Researcher: A site made of exposed strands and loops poses a chemical problem: its backbone and charged side chains are already well served by water, so a binder must replace whatever it displaces. Our target is a prealbumin-like fold domain-containing protein from Lactobacillales, and the binder is a nanobody.

Target sequence: KTGSVVLNKTDGDTGKTLAGAVFDLYKKNGTKIASGLTTDAKGQIKVNDLKPGDYYFVETAAPAGYELNDSKLNFTVELQTTAKVATVSATNAEKTGSVVLNKTDSD

Starting nanobody: QLQLVESGGGLVQAGGSLRLSCTASGSADDMGWFRQGPGKEREFVAVISWDGSETYYVDSVKGRFTISRDNAKNTLYLQMNSLKSEDTAVYYCAAWAFINGIQRAYWGKGTRVTVSS

In silico complex, binder last:
Amino acid sequence: KTGSVVLNKTDGDTGKTLAGAVFDLYKKNGTKIASGLTTDAKGQIKVNDLKPGDYYFVETAAPAGYELNDSKLNFTVELQTTAKVATVSATNAEKTGSVVLNKTDSD
Amino acid sequence: QLQLVESGGGLVQAGGSLRLSCTASGSADDMGWFRQGPGKEREFVAVISWDGSETYYVDSVKGRFTISRDNAKNTLYLQMNSLKSEDTAVYYCAAWAFINGIQRAYWGKGTRVTVSS
Repeated sequence: KTGSVVLNKTDGDTGKTLAGAVFDLYKKNGTKIASGLTTDAKGQIKVNDLKPGDYYFVETAAPAGYELNDSKLNFTVELQTTAKVATVSATNAEKTGSVVLNKTDSD
Repeated sequence: QLQLVESGGGLVQAGGSLRLSCTASGSADDMGWFRQGPGKEREFVAVISWDGSETYYVDSVKGRFTISRDNAKNTLYLQMNSLKSEDTAVYYCAAWAFINGIQRAYWGKGTRVTVSS
């Protein structure tokens, strides 16, 4: 029996879908399942044929203009008799026009 | 493994137009364009769904760029109008396809677009 997962990637403020975010996928114990998974036109990463168990995604590259969020995004593929798609939500915060005041020599 | 070959890049004056093409070695799900300007990160430009019914663009190109695809030819297009110097970049074709149950992105080697003032 296997299951599936869909990661949905959006702008955390507007809800806009974000293509081009890159993730790696791991089993809970840290074994890497896949690397370089990139969100598609709908901001999605889809993985099928996962055995039941615990997993997590980690973002390795944010879309241009966004702050990286490399928190582990945990999910579980359940032991079931019917196919069920796990869902993971990931968000990025846009890099803002924040003013960074750098103190330099006063002369 | 899906192979992607871009073409159509070149030198163009600001305000001009170019049409990029990308031919895939086989069928793909969604396809798209990304670009990398000098000293910048690779950024999303546009993507189109597998059946062509949904398109998404980065705000800076909306109204100027049109993405399309011809699935009979496994070919992706980007029509770029009203080009600006900011559009100068290497443009990369991207395609998503499932391999062993995992949807992966595949990338071409890129085609250079230079917009002169």

How should I read the results?

Modeller: Every structure is modelled, and every effect on binding is a computed judgement of that interface rather than a measurement. Numbering runs sequentially along each chain, not by an antibody scheme. Each variant is made from, and compared with, the best design so far, called the reference.

Researcher: What does Val47→Leu/Phe98→Arg/Arg104→Leu do to the nanobody?

Modeller: It is predicted to bind far more weakly. In the reference, Val47, just before CDR2, rests on target Ala41. In CDR3, Phe98 lies against target Lys46, and Arg104 hydrogen-bonds to the backbone of target Ser35. The variant has no reliable placement. Arginine beside lysine could be repulsive, but the changes cannot be separated.

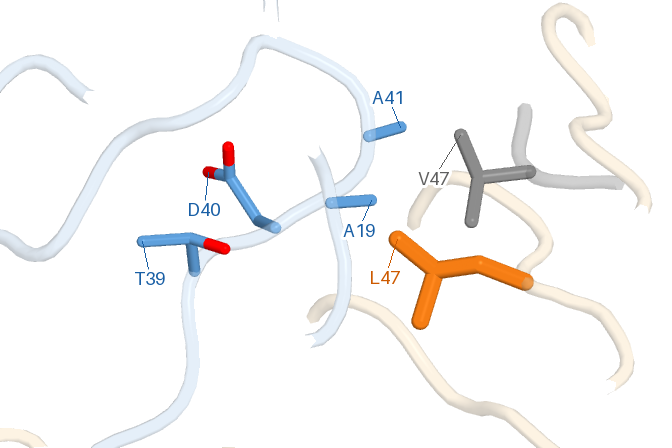
Val47→Leu near target Ala19, Thr39, Asp40 and Ala41, with the old side chain gray, the new one orange and target residues blue. Throughout, dashed lines are the polar contacts of just the one model drawn; a bond that most other predictions lack is treated as absent in the text.

Researcher: And Gln103→Asn, in CDR3?

Modeller: Predicted binding is essentially unchanged, so the reference stays. Gln103 pairs backbone to backbone with target Lys46 and also packs against it. The shorter asparagine loses the packing but keeps the hydrogen bond, suggesting that the backbone pairing matters more here.

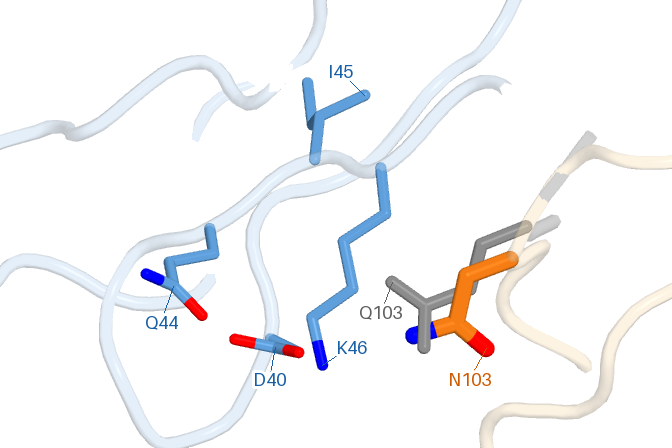
Gln103→Asn beside target Asp40, Gln44, Ile45 and Lys46.

Researcher: What about Glu54→Val, in CDR2?

Modeller: It is predicted to be neutral and is not kept. Glu54 forms a salt bridge with target Lys42, whereas valine only grazes target Ala41. An exposed salt bridge often gains little over hydration of the separate charges, which may be why this one is dispensable.

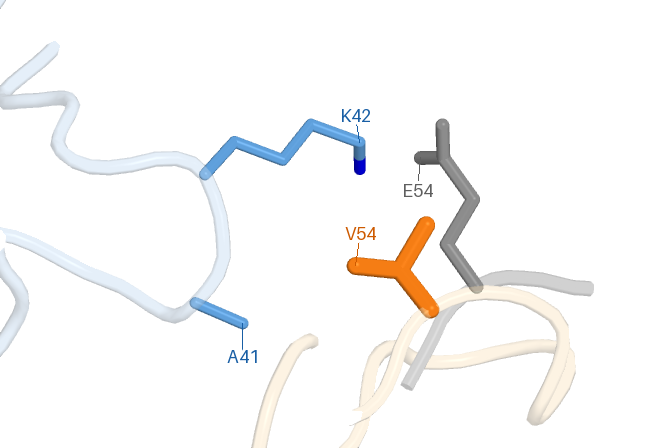
Glu54→Val beside target Ala41 and Lys42.

Researcher: How does Glu54→Tyr/Phe98→Pro/Ile99→Leu fare?

Modeller: It ranks far lower, with no dependable bound structure. Ile99 has no consistent target contact, and Glu54's salt bridge already looks optional. Proline would remove the ring lying on target Lys46 and constrain the CDR3 backbone, a plausible cause that this variant does not isolate.

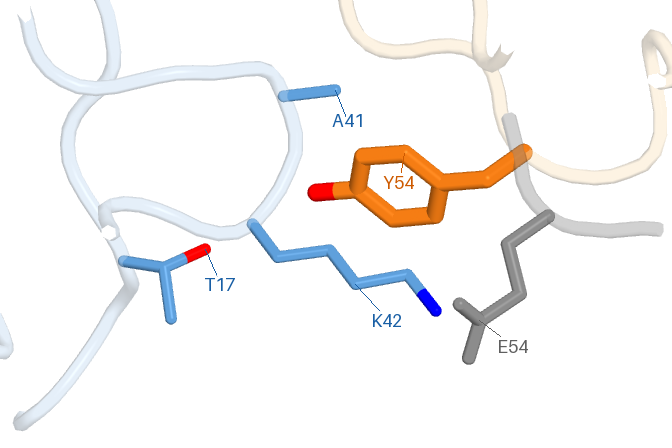
Glu54→Tyr near target Thr17, Ala41 and Lys42.

Researcher: And Ile102→Leu alone?

Modeller: Predicted binding is sharply reduced. In CDR3, Ile102 only brushes target Ala34, Leu37, Lys46 and Val47, yet with leucine the nanobody cannot be confidently positioned. Those light contacts don't explain so large an effect. Perhaps isoleucine's beta branching supports an extended backbone, helping its neighbours Gly101 and Gln103 pair with the target strand.

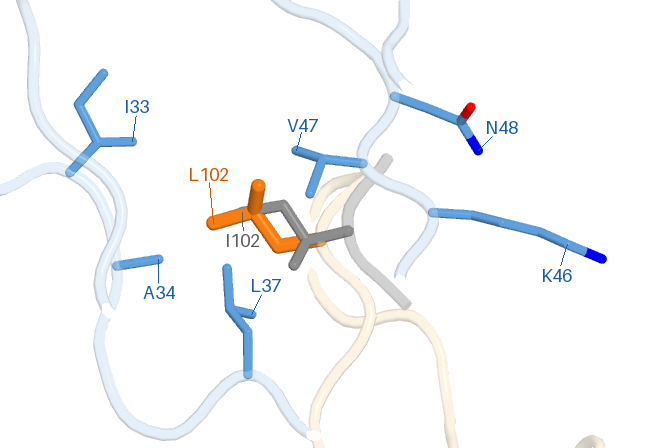
Ile102→Leu among target Ala34, Leu37, Lys46 and Val47.

Researcher: What happens with Glu54→Tyr/Phe98→Leu/Arg104→Ile/Ala105→Asn?

Modeller: The set is predicted to be strongly deleterious. The original residues meet target Lys42, Lys46, Ser35 and Thr38, respectively, and the new contacts are too uncertain to read. Leucine lacks phenylalanine's flat face, and asparagine adds polar bulk where Ala105 fits against target Thr38. Either might contribute.

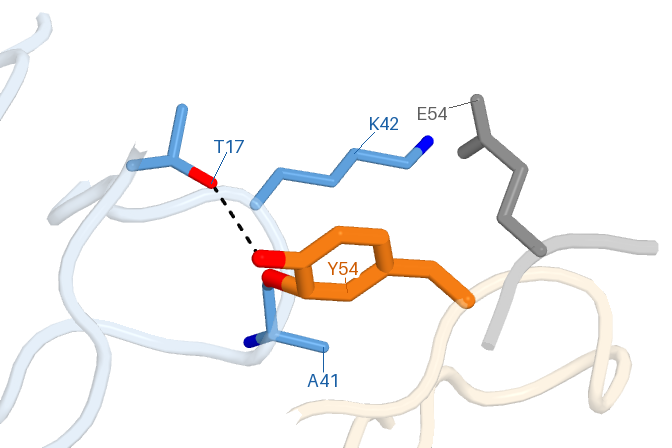
Glu54→Tyr with target Thr17, Ala41 and Lys42.

Researcher: What about Ser49→Thr/Glu54→Val/Thr55→Ile/Arg104→Thr?

Modeller: This variant is predicted to bind more tightly and becomes the reference. In CDR2, Thr49 lightly touches target Ala41 and Lys42, where serine has no steady contact. Val54 trades the salt bridge for similar light touches, and position 55 stays out of contact. Thr104 gives up the hydrogen bond to target Ser35.

Nearby, Ile102 now packs against target Ala34, and Gln103 gains hydrogen bonds to target Asp40 and the backbone of target Gln44. All the new residues are beta-branched and might steady extended segments, though none earns individual credit.

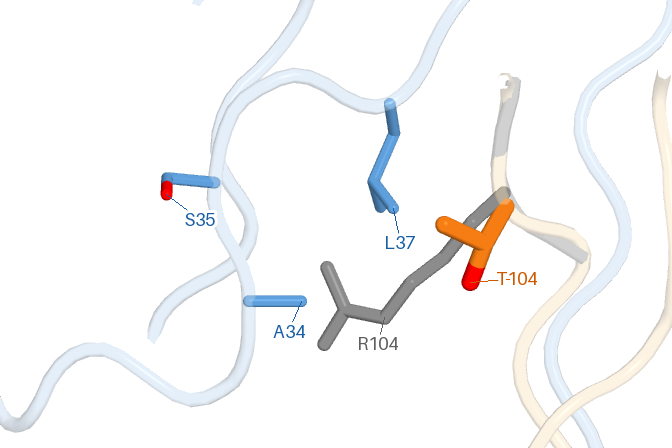
Arg104→Thr near target Ala34, Ser35 and Leu37.

Researcher: From there, what does Phe98→Asp/Ile99→Arg/Asn100→Gly/Gln103→Tyr do?

Modeller: It is predicted to diminish binding greatly, and no trustworthy complex emerges. Ile99 has no regular partner and Asn100 merely skims target Asp49, but Phe98 and Gln103 both lie against target Lys46. Aspartate removes aromatic surface, tyrosine is unlikely to reproduce glutamine's side-chain hydrogen bonds, and glycine may loosen the loop.

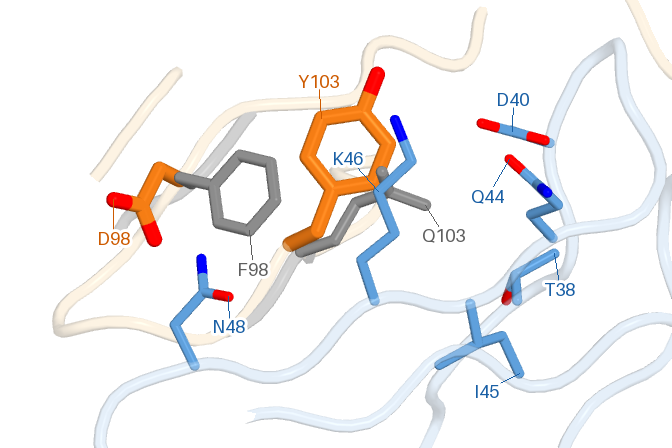
Gln103→Tyr and Phe98→Asp near target Asp40, Gln44, Lys46 and Asn48.

Researcher: And Thr49→Ser/Trp50→Arg/Val54→Tyr, all in CDR2?

Modeller: It ranks lower. Tyr54 packs against target Lys42, but Ser49 loses threonine's light contacts, and position 50 engages the target with neither side chain. In CDR1, Asp30 also loses its packing on target Asp40 and Ala41. The changes may together shift how the nanobody sits on that target loop.

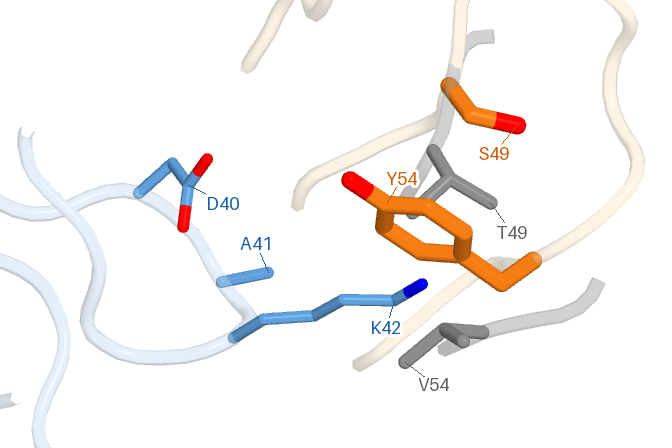
Val54→Tyr and Thr49→Ser beside target Asp40, Ala41 and Lys42.

Researcher: How about Tyr56→Trp/Trp96→Tyr/Gly101→His?

Modeller: Predicted binding is much reduced, leaving the placement uncertain. In the reference, Tyr56 grazes target Thr17 and Ala41. Trp96, in CDR3, covers target Thr39 and Asp40 and hydrogen-bonds to the backbone of target Thr38, a geometry tyrosine may not match. Gly101 pairs with the backbone of target Asn48, and a side chain could hinder that.

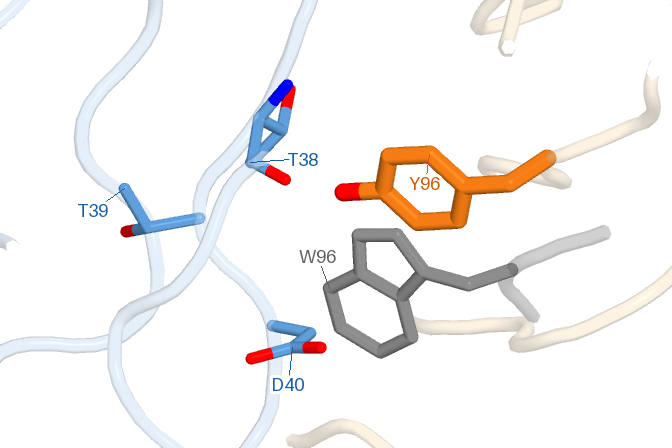
Trp96→Tyr against target Thr38, Thr39 and Asp40.

Researcher: What comes of Val47→Ala/Thr49→Ile/Tyr56→Phe/Ile102→Asn?

Modeller: It is predicted to bind much more weakly, with no convincing bound arrangement. Val47, Thr49 and Tyr56 all border target Ala41, and alanine could leave a gap there. Asn102 puts a polar amide where isoleucine meets target Ala34. That fits the earlier sensitivity of position 102 without proving it responsible.

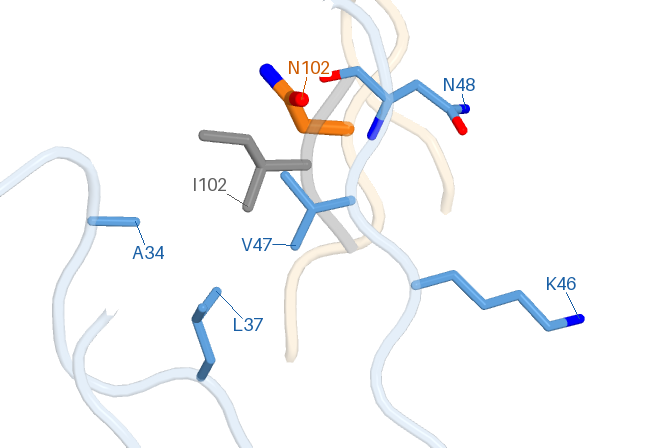
Ile102→Asn among target Ala34, Leu37, Lys46 and Val47.

Researcher: And Val47→Phe/Val54→Gln/Trp96→Thr/Ile102→Glu?

Modeller: It ranks far lower, and its contacts cannot be assigned. Val54 touches the target only lightly, but Phe47 may crowd target Ala41, Thr96 lacks the ring that covers target Thr39 and Asp40, and Glu102 brings charge toward nonpolar target Ala34 and Leu37.

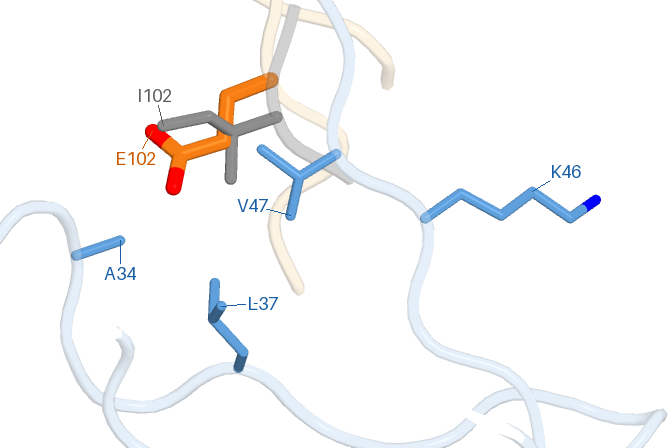
Ile102→Glu, with the variant overlaid on the reference pose, near target Ala34, Leu37, Lys46 and Val47.

Researcher: What about Asp30→Thr/Val54→Thr/Gly101→Glu/Ile102→Leu?

Modeller: The combination is predicted to be highly deleterious, with no settled binding mode. Thr30 removes a like charge near target Asp40, but Asp30 also packs there and hydrogen-bonds to the backbone of target Ala41. Thr54 alters a light contact, and Glu101 could disturb pairing with target Asn48. Ile102→Leu, damaging alone in the starting design, may be enough to explain this.

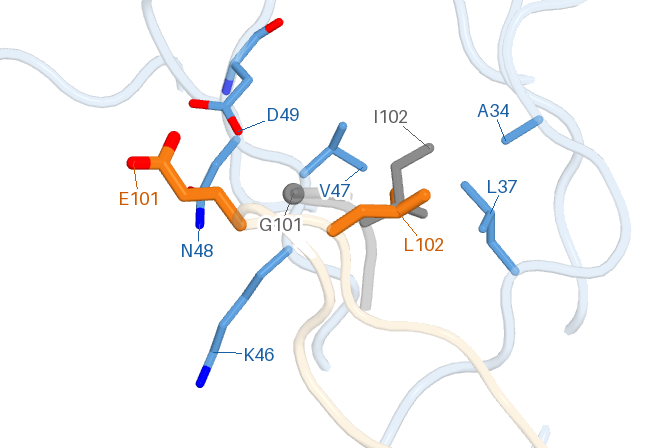
Ile102→Leu and Gly101→Glu, overlaid on the reference pose, near target Ala34, Leu37, Asn48 and Asp49.

Researcher: And Tyr56→His, just after CDR2?

Modeller: Predicted binding is improved, making this the reference. Where tyrosine only brushes target Thr17 and Ala41, histidine hydrogen-bonds to that threonine. Its smaller ring probably places a nitrogen at a suitable distance. The gain comes although Ile102 no longer packs against target Ala34, so that particular contact seems inessential.

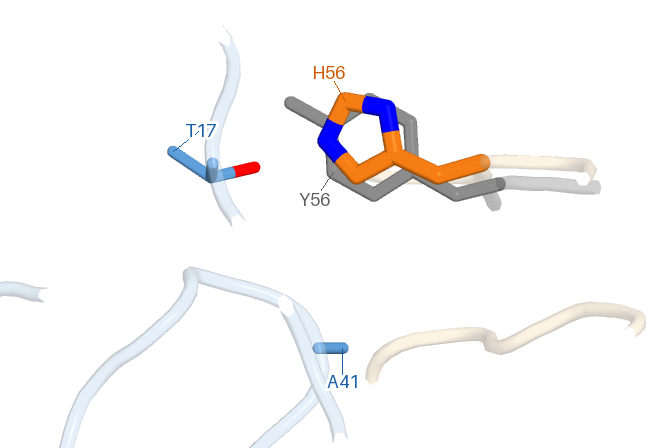
Tyr56→His beside target Thr17 and Ala41.

Researcher: How does Thr49→Ser/Trp50→Gly/His56→Tyr/Phe98→Pro compare?

Modeller: It is predicted to bind far more weakly and cannot be placed reliably. Trp50 has no stable target contact, but Thr49 now rests on target Lys42, His56 bonds to target Thr17, and Phe98 covers target Lys46. Reversing the histidine change probably costs something, and glycine and proline may also reshape their loops.

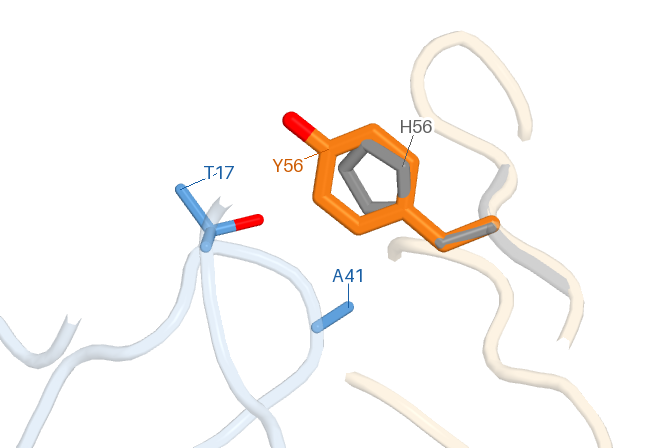
His56→Tyr, overlaid on the reference pose, near target Thr17 and Ala41.

Researcher: And Ala28→Val/Trp50→Arg/Gly52→Glu?

Modeller: These changes are predicted to boost binding and are kept. Position 28 in CDR1 and positions 50 and 52 in CDR2 make no persistent target contact before or after, so contacts don't explain the gain. Trp50→Arg also appears in a lower-ranked variant, which cautions against crediting it alone.

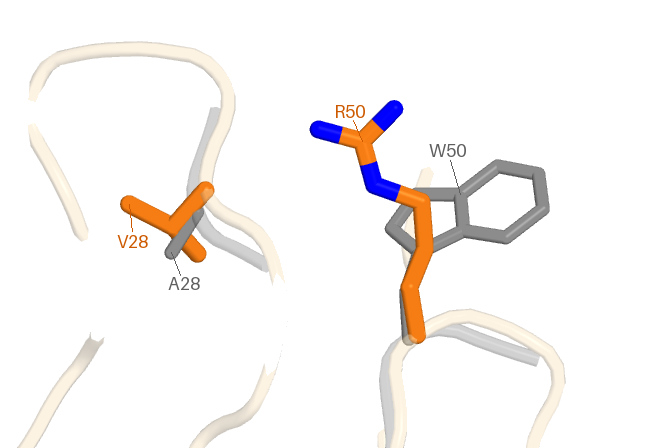
Ala28→Val and Trp50→Arg, with no target residue near enough to be drawn.

Researcher: Which design is best overall?

Modeller: That one. It ranks far higher than the start and has a confidently predicted interface. It carries Ala28→Val/Ser49→Thr/Trp50→Arg/Gly52→Glu/Glu54→Val/Thr55→Ile/Tyr56→His/Arg104→Thr.

Final sequence: QLQLVESGGGLVQAGGSLRLSCTASGSVDDMGWFRQGPGKEREFVAVITRDESVIHYVDSVKGRFTISRDNAKNTLYLQMNSLKSEDTAVYYCAAWAFINGIQTAYWGKGTRVTVSS

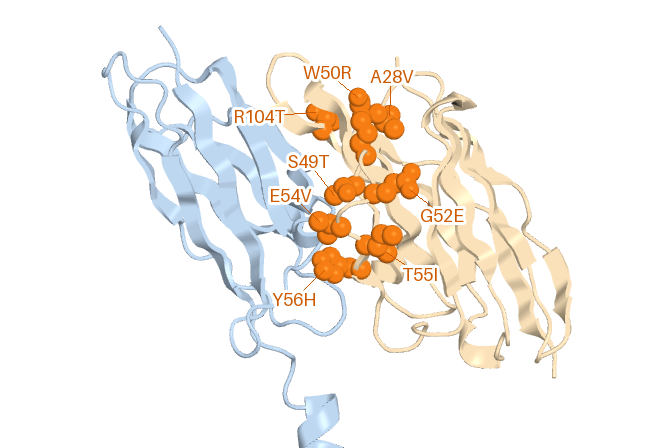
The whole final complex, with the target pale blue, the binder pale orange and side chains that differ from the start as orange spheres.

Researcher: So what does this target want from a binder?

Modeller: The predictions favor a CDR3 that pairs with the target strand, Gly101 to target Asn48 and Gln103 to target Lys46, with isoleucine between them at 102. Glutamine at 103 also reaches target Asp40 and Gln44. Aromatic side chains complete the fit, Trp96 over target Thr39 and Asp40 and Phe98 along target Lys46, with small Ala105 on target Thr38.

Around target Ala41 and Lys42, they favor compact Val47, Thr49 and Val54 alongside Asp30, with no need for a salt bridge, and they favor histidine at 56 to bond with target Thr17. In the framework, Phe34 and Phe44 cover target Gly20 and Ala19, and binder Glu41 forms a salt bridge with target Lys95, though no variant tests these.

They argue against replacing Ile102, even with leucine. Every variant changing binder Val47, Trp96, Phe98 or Gly101 also ranks far lower, but always with other changes present, so those warnings are less certain.